# Antibody Fv variants against a Microbacteriaceae nucleotidyltransferase

Target, a nucleotidyltransferase from Microbacteriaceae: MMLHDRVAVWLDERGVPRRLVYAGERYRVSDAPTVLPATPINEWTMHPTAGLGGGWRFQATTITGDCRVFDVRLDSARNEWVLVGTYE

Starting Fv, numbered sequentially along each chain: VH: EVQLVQSGAEVKKPGDSLKISCKGSGYNFTAFWIGWVRQKPGKGLEWMGIINPSNSDTRYSPSSLGQVSISVDKSISTAYLQWSSLKASDTAMYYCARAVVDDDDDFKSIIFVYWGQGTLVTVSS VL: QSVLTQPPSVSAAPGQKVTISCSGSNSNIGAAYVSWYQQLPETAPKLLIYENDQRLSGIPDRFSGSKSGTSATLGITGLQTGDEADYYCGTADSSGKYAVFGTGTKVTVL

Modelled complex:
């Protein structure tokens, strides 16, 4: 399921995700994030992810050990991260 | 549920060896560090060291370095604290704790989230 | 060598507020996140606050944390007799590799 929620994402000095806030919870990245493939963009279709740049998939875990996978992409026009998918 | 269950109380004499244990359950044991914290009678908490079960990266406080050994057996989800020769000054309560560790420049932290029940070690002549 | 200094004790009547200071340096509190731990009599410590001001799930909002410069503070409002305990701050050193605890503060409810 595609999501459109804006999320706070913090990066390390190499530009790799390290932290995320989701549903009011702080998540710490707990794997080696992978780069999402570029989304094919047809500018006439107004696809929900149209205009989103580079993205990441990573596993992240709360302080207590609750763990989820997150797919995020940067909306570079607004300099904001968008949650495009999440699952347990 | 997350649990850290420690081995039972020990009564020892100076010079004895000792290995106490901390068994983790209810979570992926290699996903979190295990720390050891001692508390001498009537005193505060003193960090002794910490170990990453996934790669055995081990860090000791200055007072513990060369005095104790911290290890894990990840096949049975267990961490250990070990002395080759106990002293009377080793009399204390010893806690293990599951920790979240981050050494990134922007997010440095060591946080002890779940704690074992403690192991009382009494060393007397 | 860095030491996290806390007052030995604080006390107040039920319903009142207490604050517990934790004084460190640029090599610990100034460079790393602060946690707070409660140790009820005859029990293991438990985490209350992490990352300076984040309450662990299930901790009442009458517990609060803050950090300014090289010092941190735990606040307890609406003091209850069940809050009588020792309280410790904790943090990492500037490398993020070595932990340190505060000297501990006994809270007494009058």
């Amino acid at each position: 399921m595609m999501l459109h929620d804006r999320v706070a994402v913090w990066l390390d000095e190499r530009g790799v995700p390290r932290r995320l806030v989701y549903a009011g919870e702080r998540y710490r990245v707990s794997d080696a994030p992978t780069v999402l493939p570029a989304t094919p963009i047809n500018e006439w279709t107004m696809h929900p992810t149209a205009g989103l740049g580079g993205g990441w998939r990573f596993q992240a875990t709360t302080i207590t050990g609750d763990c989820r996978v997150f797919d995020v992409r940067l909306d570079s026009a607004r300099n904001e991260w968008v949650l495009v998918g999440t699952y347990e | 549920e997350v649990q850290l269950v420690q081995s039972g109380a020990e009564v020892k004499k100076p010079g004895d060896s000792l290995k106490i244990s901390c068994k983790g359950s209810g979570y992926n044991f290699t996903a979190f560090w295990i720390g050891w914290v001692r508390q001498k009678p009537g005193k505060g908490l003193e960090w002794m060291g910490i170990i990453n079960p996934s790669n055995s990266d081990t860090r000791y406080s200055p007072s513990s370095l060369g005095q104790v050994s911290i290890s894990v057996d990840k096949s049975i989800s267990t961490a250990y604290l070990q002395w080759s020769s106990l002293k009377a000054s080793d009399t204390a309560m010893y806690y293990c704790a599951r920790a979240v560790v981050d050494d990134d420049d922007d997010f440095k932290s060591i946080i002890f989230v779940y704690w074992g029940q403690g192991t009382l070690v009494t060393v007397s002549s | 060598q860095s030491v996290l200094t806390q007052p030995p004790s604080v006390s107040a009547a039920p319903g009142q507020k207490v604050t517990i200071s934790c004084s460190g340096s640029n090599s610990n509190i100034g460079a790393a996140y602060v946690s707070w731990y409660q140790q009820l009599p005859e029990t293991a410590p438990k985490l209350l606050i992490y990352e300076n001001d984040q309450r662990l799930s299930g901790i009442p909002d009458r517990f609060s944390g803050s950090k300014s410069g090289t010092s941190a503070t735990l606040g307890i409002t609406g003091l209850q007799t069940g809050d009588e305990a020792d309280y410790y701050c904790g943090t990492a050193d500037s490398s993020g590799k070595y932990a340190v605890f505060g000297t501990g503060t006994k809270v007494t409810v009058l």

Every structure and binding outcome described here came from computational prediction rather than measurement.

## Heavy-chain Asp104Met + light-chain Tyr33Phe

Against the target, the heavy-chain Asp104Met + light-chain Tyr33Phe variant was predicted to perform better than the starting design, which served as the first reference. In CDR-H3, Asp104 had lain against target Arg18 and formed a salt bridge with it. Met104 gave up the charge pair but stayed against Arg18 and also reached target Asp12, a neighbor that a neutral side chain should suit better than an acid. In CDR-L1, Tyr33 had made no lasting contact, and Phe33 only grazed target Arg19.

Elsewhere, light-chain Glu51 gained a salt bridge to target Arg19, while heavy-chain Asp102 lost its bridge to target Arg28. Neither edit could be credited alone. Both were carried forward in the new reference.

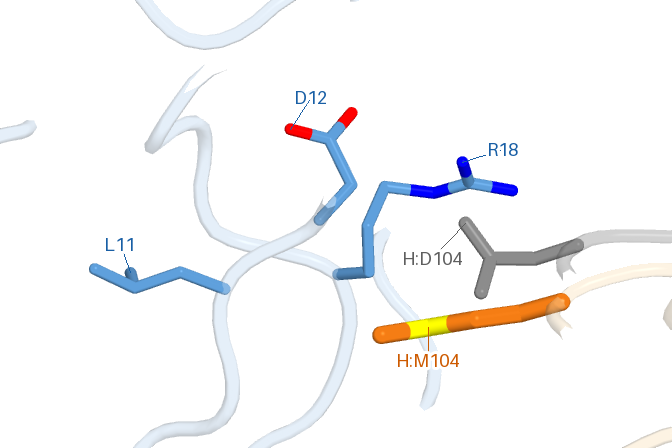
Heavy-chain Asp104Met beside target Leu11, Asp12 and Arg18, with the old side chain in gray, the new one in orange and target residues in blue. Dashes in these pictures mark polar contacts in a single prediction; the text goes by what most predictions agree on, which may be fewer bonds.

## Heavy-chain Phe107Lys

When heavy-chain Phe107Lys was modeled, the complex was destabilized relative to the reference. Phe107, in CDR-H3, had rested on Trp10 and Arg19, both on target strands, and Lys107 touched the same residues. Heavy-chain Asp102 regained its salt bridge to target Arg28, and light-chain Glu51 lost the one to target Arg19.

Lysine could still reach this surface, but it probably fitted less well, since it replaced a flat ring with a flexible chain and brought a positive charge next to an arginine. Phe107 was kept.

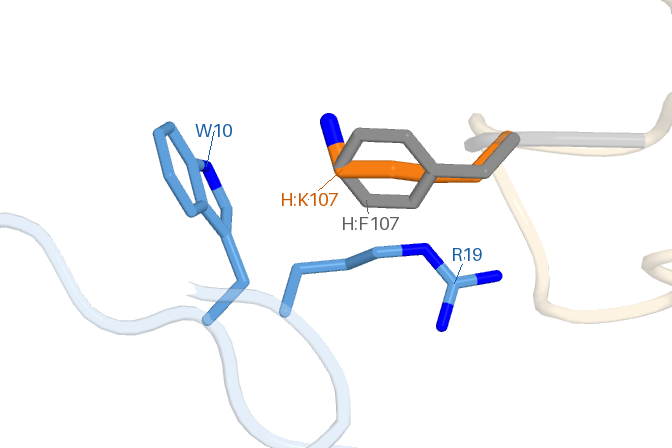
Heavy-chain Phe107Lys with target Trp10 and Arg19.

## Heavy-chain Phe107Asp

Applied to the reference, heavy-chain Phe107Asp was predicted to be detrimental to binding. Asp107 formed a salt bridge with target Arg19 but gave up the ring's packing against that residue and target Trp10. Heavy-chain Asp102 and light-chain Glu51 both gained bridges to target Arg28, and Glu51 lost its bridge to Arg19.

With either charge faring worse than phenylalanine, position 107 appeared to depend more on covering the target surface than on pairing with the arginine. The reference stayed as it was.

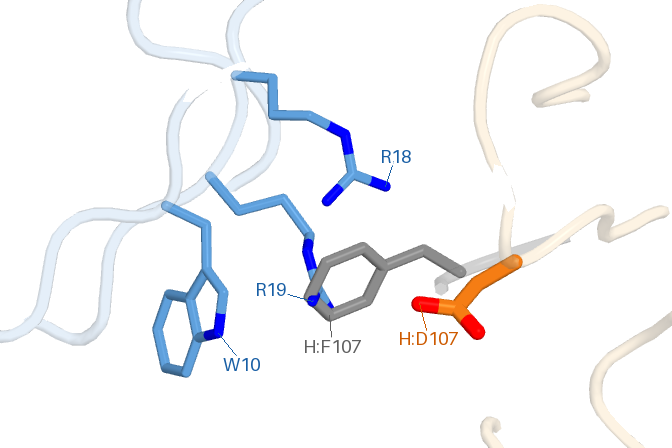
Heavy-chain Phe107Asp with target Trp10, Arg18 and Arg19.

## Heavy-chain Ile111Val

Heavy-chain Ile111Val produced predicted binding about equivalent to that of the reference. Both side chains at this CDR-H3 position sat against Ile63, in a target loop, and heavy-chain Asp102 picked up some packing with target Arg28. Valine is also branched and hydrophobic, and it apparently preserved the useful part of the contact despite being one carbon smaller. The edit was not carried forward.

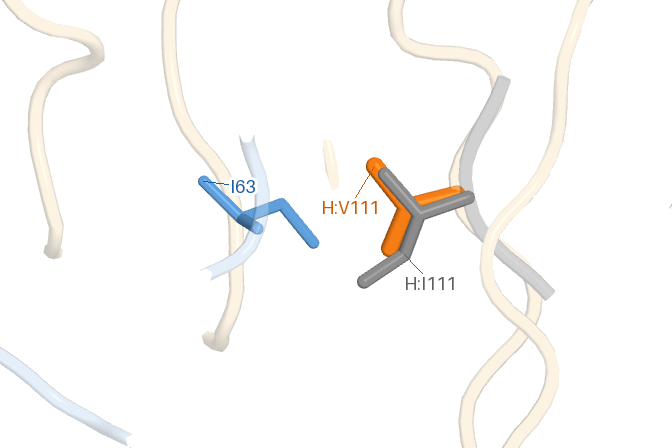
Heavy-chain Ile111Val with target Ile63.

## Heavy-chain Phe32Leu

The predicted binding outcome for heavy-chain Phe32Leu, compared with the reference, was a loss. Phe32, in CDR-H1, had lain over target Gly65, whereas Leu32 made no consistent contact with the target. Glycine has no side chain, so it leaves backbone open for a flat ring to rest on. The shorter, branched leucine probably could not cover that spot, and Phe32 was retained.

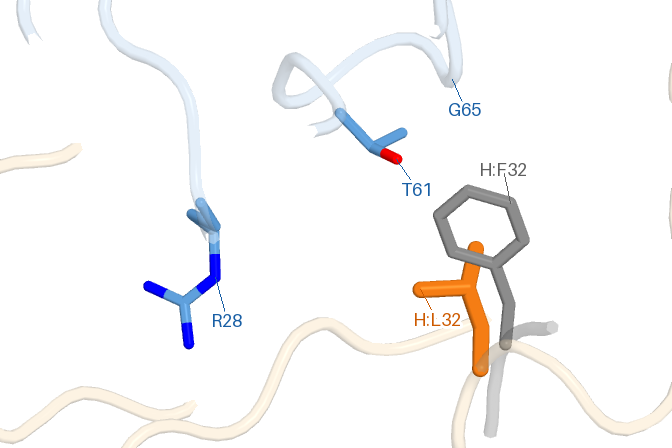
Heavy-chain Phe32Leu with target Arg28, Thr61 and Gly65.

## Heavy-chain Phe107Tyr + light-chain Leu56Phe

The heavy-chain Phe107Tyr + light-chain Leu56Phe variant was predicted to perform far worse against the target than the reference. Beforehand, Phe107 had contacted target Trp10 and Arg19, and Leu56, in CDR-L2, had just brushed target Ile63 and Thr64. The variant could not be placed reliably on the target, so there were no new contacts to interpret.

The added hydroxyl at 107, the extra bulk at 56, or both could have been responsible. Neither edit was kept.

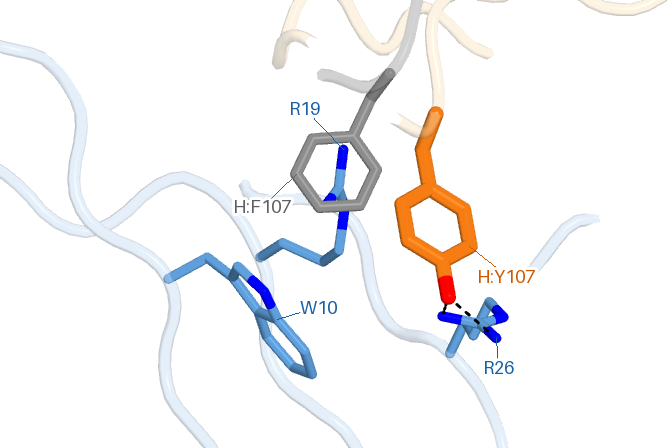
Heavy-chain Phe107Tyr with target Trp10, Arg19 and Arg26.

## Heavy-chain Phe107Trp

Modeling heavy-chain Phe107Trp gave a more stable complex than the reference. Trp107 kept the contacts with target Trp10 and Arg19 and extended across target Val21, Arg26 and Arg28. Heavy-chain Met104 also came to rest against Trp10 and Arg19, and heavy-chain Asp102 recovered its salt bridge to Arg28. On the light chain, Glu51 lost its bridge to Arg19 and Gln54 lost contact with Arg26.

The broad indole ring probably suited this face because it could cover hydrophobic residues and lie along arginine side chains at once, without bringing a charge of its own. This variant became the reference.

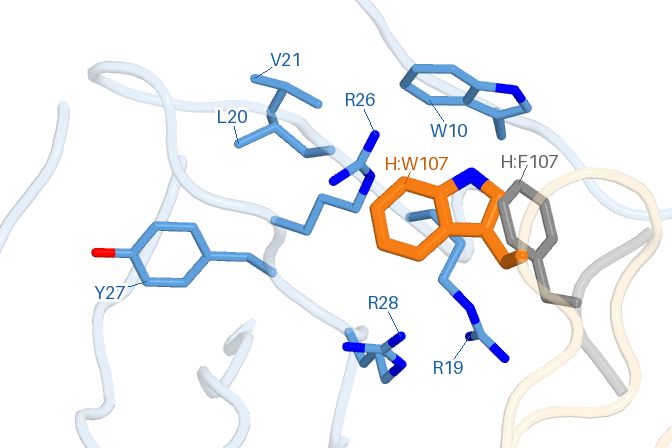
Heavy-chain Phe107Trp with target Trp10, Arg19, Leu20, Val21, Arg26, Tyr27 and Arg28.

## Heavy-chain Met104Asp + Tyr114Leu

Applied together, heavy-chain Met104Asp + Tyr114Leu were predicted to be highly detrimental to binding compared with the reference. Restoring Asp104 brought back the salt bridge with target Arg18 but removed the methionine's packing against target Trp10, Arg18 and Arg19. Tyr114, at the end of CDR-H3, had made only slight contact with target Thr64, and Leu114 made none that persisted.

Heavy-chain Trp107 also came away from target Arg26 and Arg28, and light-chain Phe33 lost a contact it had by then with Arg26, although light-chain Gln54 regained one there. Met104 may have helped seat the loop around Trp107, but the edit at 114 could also have disturbed it. Both edits were dropped.

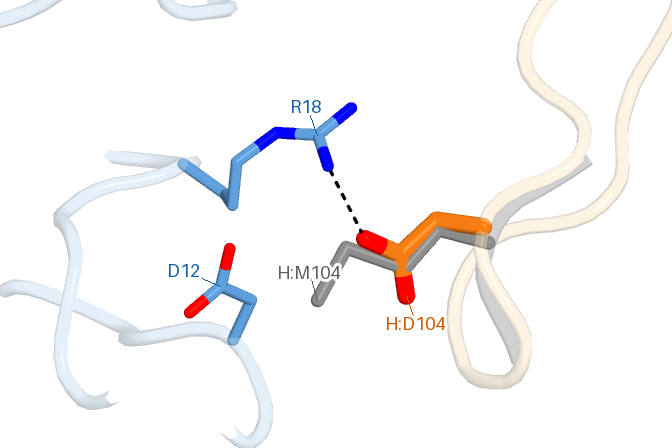
Heavy-chain Met104Asp with target Asp12 and Arg18, the old binder laid onto the new pose.

## Heavy-chain Asp102Tyr

Heavy-chain Asp102Tyr produced much looser predicted binding than the reference. Asp102, in CDR-H3, had formed salt bridges with target Arg19 and Arg28, whereas Tyr102 merely leaned on Arg28. Heavy-chain Val100 lost contact with Arg28, and heavy-chain Met104 with target Trp10 and Arg19, while light-chain Gln54 gained contact with target Arg26.

Unlike position 107, this site seemed to need a compact acid that could pair with the arginines and help hold the neighboring loop residues in place. Asp102 stayed.

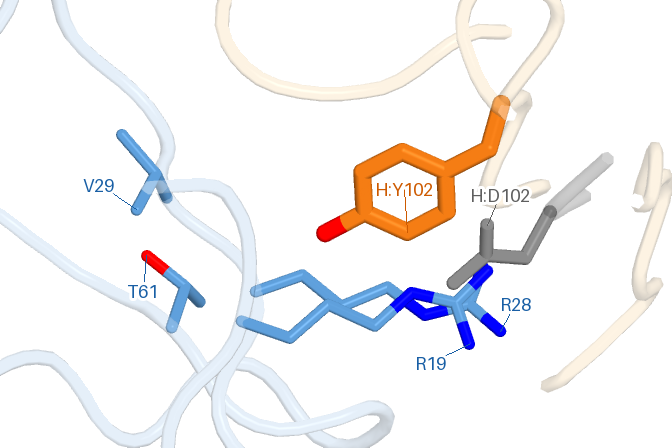
Heavy-chain Asp102Tyr with target Arg19, Arg28, Val29 and Thr61.

## Light-chain Tyr50Met

For light-chain Tyr50Met, the predicted outcome was a large loss in binding relative to the reference. Tyr50, a framework residue just before CDR-L2, had hydrogen-bonded to target Glu25 while resting against target Ile63. Met50 kept the Ile63 contact but had no hydroxyl to offer Glu25. Heavy-chain Phe32 also lost contact with target Gly65, while heavy-chain Asp102 gained packing with target Arg28 and light-chain Glu51 with Ile63.

Hydrophobic contact alone was apparently not enough here, and the rigid ring with its polar tip may have helped orient the whole Fv. The edit was not kept.

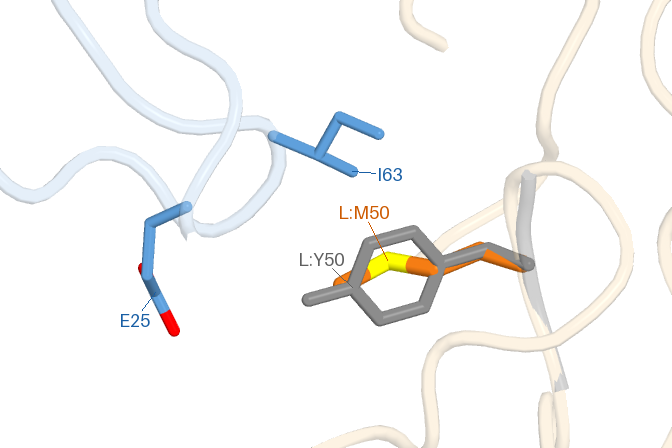
Light-chain Tyr50Met with target Glu25 and Ile63.

## Heavy-chain Asp102Lys

Against the target, the heavy-chain Asp102Lys variant was predicted to perform far worse than the reference. No dependable binding arrangement emerged, so the contacts of Lys102 were unknown. The edit put a positive charge where the aspartate had paired with target Arg19 and Arg28, which would be expected to turn attraction into repulsion. Together with the tyrosine variant, this pointed to a need for negative charge at 102. The reference was unchanged.

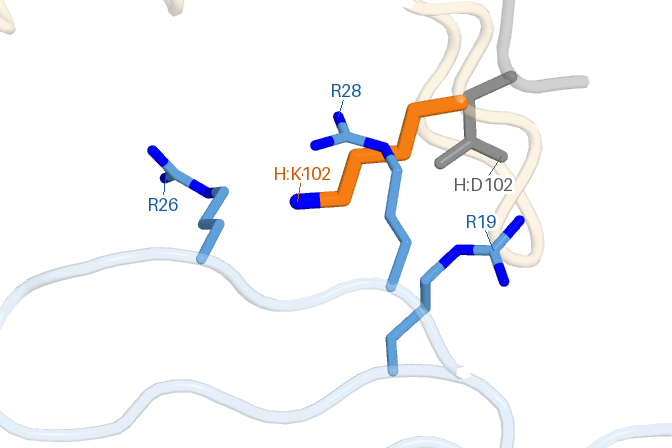
Heavy-chain Asp102Lys with target Arg19, Arg26 and Arg28, the variant laid onto the earlier design's pose.

## Heavy-chain Phe32His + Trp107Tyr

When heavy-chain Phe32His + Trp107Tyr was modeled, the complex was strongly destabilized relative to the reference. The binder shifted on the target. His32 only skimmed target Gly65, where Phe32 had been well seated, and Tyr107 kept just a faint contact with target Arg19 out of the broad patch that Trp107 had covered. On the light chain, Phe33 and Glu51 lost their packing against target Arg26, and Tyr50 lost its hydrogen bond to target Glu25.

Both variants carrying Tyr107 fared badly, suggesting that not every aromatic ring would serve there. Each included a second edit, however, so the tyrosine's own effect remained uncertain. Phe32 and Trp107 were retained.

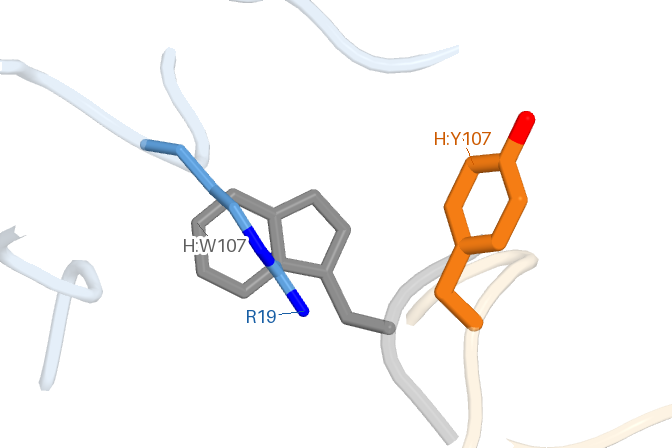
Heavy-chain Trp107Tyr with target Arg19, the old binder laid onto the new pose.

## Heavy-chain Val100Leu

Applied to the reference, heavy-chain Val100Leu was predicted to weaken binding. Leu100, in CDR-H3, touched target Arg28 and Ile63 just as Val100 had. The losses lay elsewhere on the heavy chain, where Phe32 left target Gly65 and Arg98 lost its hydrogen bond to the backbone of target Thr64. The longer side chain may have acted as a wedge, holding these residues off the target. Val100 was kept.

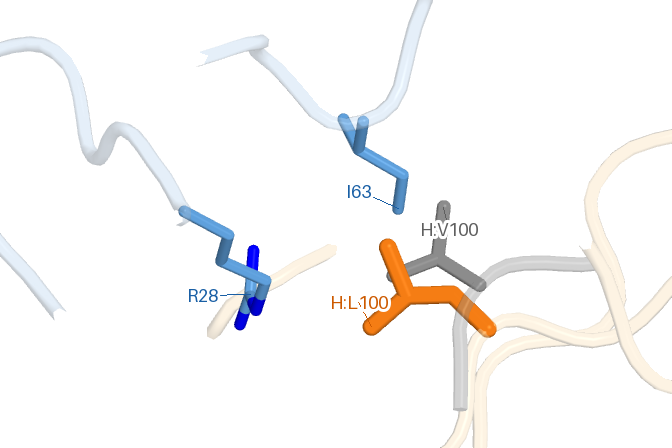
Heavy-chain Val100Leu with target Arg28 and Ile63.

## Heavy-chain Asp105Phe

Heavy-chain Asp105Phe produced tighter predicted binding than the reference. Asp105, in CDR-H3, had made no lasting contact there, and in the starting design it had sat near the like-charged target Glu13. Phe105 settled against target Trp10, Leu11, Asp12, Arg18 and Arg19. Heavy-chain Met104 gave up its contact with Trp10, while heavy-chain Trp107 gained one with target Tyr27 and heavy-chain Asp102 added packing against target Arg28.

The gain probably came from replacing an unpaired acid with a ring that could bury hydrophobic surface and lie against the arginines. This variant became the reference.

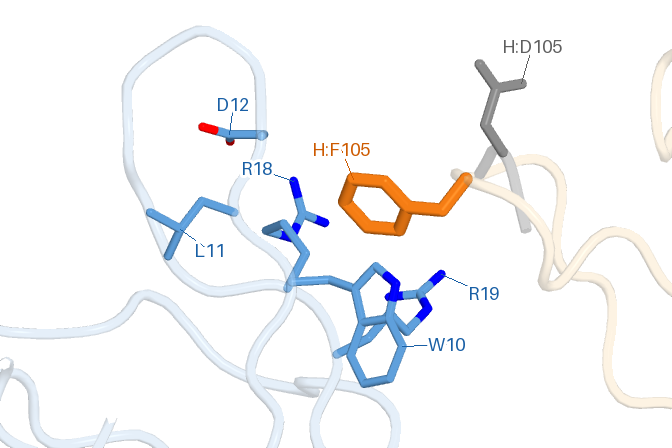
Heavy-chain Asp105Phe with target Trp10, Leu11, Asp12, Arg18 and Arg19.

## Heavy-chain Phe105Trp + light-chain Tyr50Lys

The predicted binding outcome for heavy-chain Phe105Trp + light-chain Tyr50Lys was a large loss compared with the reference. Phe105 had covered the patch around target Trp10 and Arg19, and Tyr50 had engaged target Glu25 and Ile63. With both replaced, the position of the binder was too uncertain for contacts to be assigned.

The earlier methionine variant made the removal of Tyr50 a plausible cause, but Trp105 may also have been too large for its site. Neither edit was carried forward.

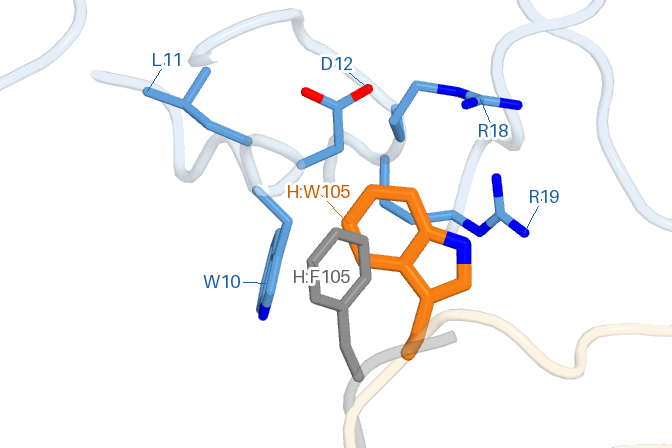
Heavy-chain Phe105Trp with target Trp10, Leu11, Asp12, Arg18 and Arg19, the variant laid onto the earlier design's pose.

## Best design and the target's preferences

The best design carried heavy-chain Asp104Met + Asp105Phe + Phe107Trp and light-chain Tyr33Phe. It was predicted to bind far better than the starting Fv, and its interface was modeled with confidence.

Its sequence: VH: EVQLVQSGAEVKKPGDSLKISCKGSGYNFTAFWIGWVRQKPGKGLEWMGIINPSNSDTRYSPSSLGQVSISVDKSISTAYLQWSSLKASDTAMYYCARAVVDDMFDWKSIIFVYWGQGTLVTVSS VL: QSVLTQPPSVSAAPGQKVTISCSGSNSNIGAAFVSWYQQLPETAPKLLIYENDQRLSGIPDRFSGSKSGTSATLGITGLQTGDEADYYCGTADSSGKYAVFGTGTKVTVL

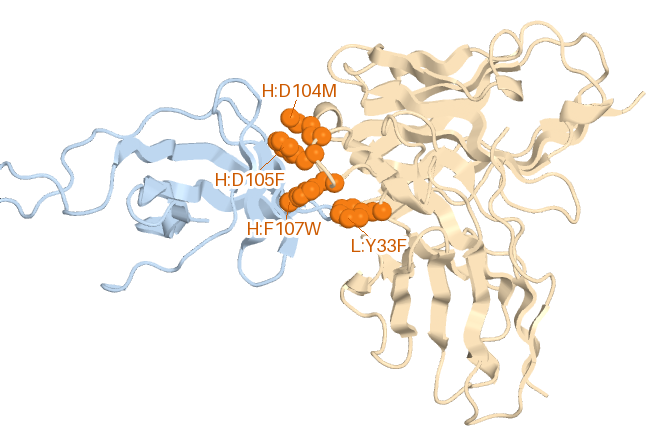
The whole final complex, with the target in pale blue, the binder in pale orange and the side chains that differ from the start as orange spheres.

The predictions favored large, uncharged CDR-H3 side chains over the target strands bearing Trp10, Arg18, Arg19, Val21 and Arg26, namely heavy-chain Trp107 and Phe105. Heavy-chain Met104 and light-chain Phe33 also lay against this face, though neither was tested alone. Despite the many arginines, acids were favored only in particular places. The clearest was heavy-chain Asp102, paired with target Arg19 and Arg28. Light-chain Glu51 bridged to target Arg26 and Arg28 but also sat near the like-charged target Glu25, and it was never varied.

Around target Ile63, Thr64 and Gly65, the predictions favored keeping the existing fit. On the heavy chain, that meant a small valine at 100, isoleucine or valine at 111 and a phenylalanine ring at 32, supported by the unedited Val113 and the backbone hydrogen bond from Arg98. On the light chain, it meant Tyr50, which combined hydrophobic contact at target Ile63 with a hydrogen bond to target Glu25.

The changes to avoid, on these predictions, were either charge at heavy-chain 107, loss of the acid at heavy-chain 102, extra bulk at heavy-chain 100, and removal of the ring at heavy-chain 32 or the tyrosine at light-chain 50.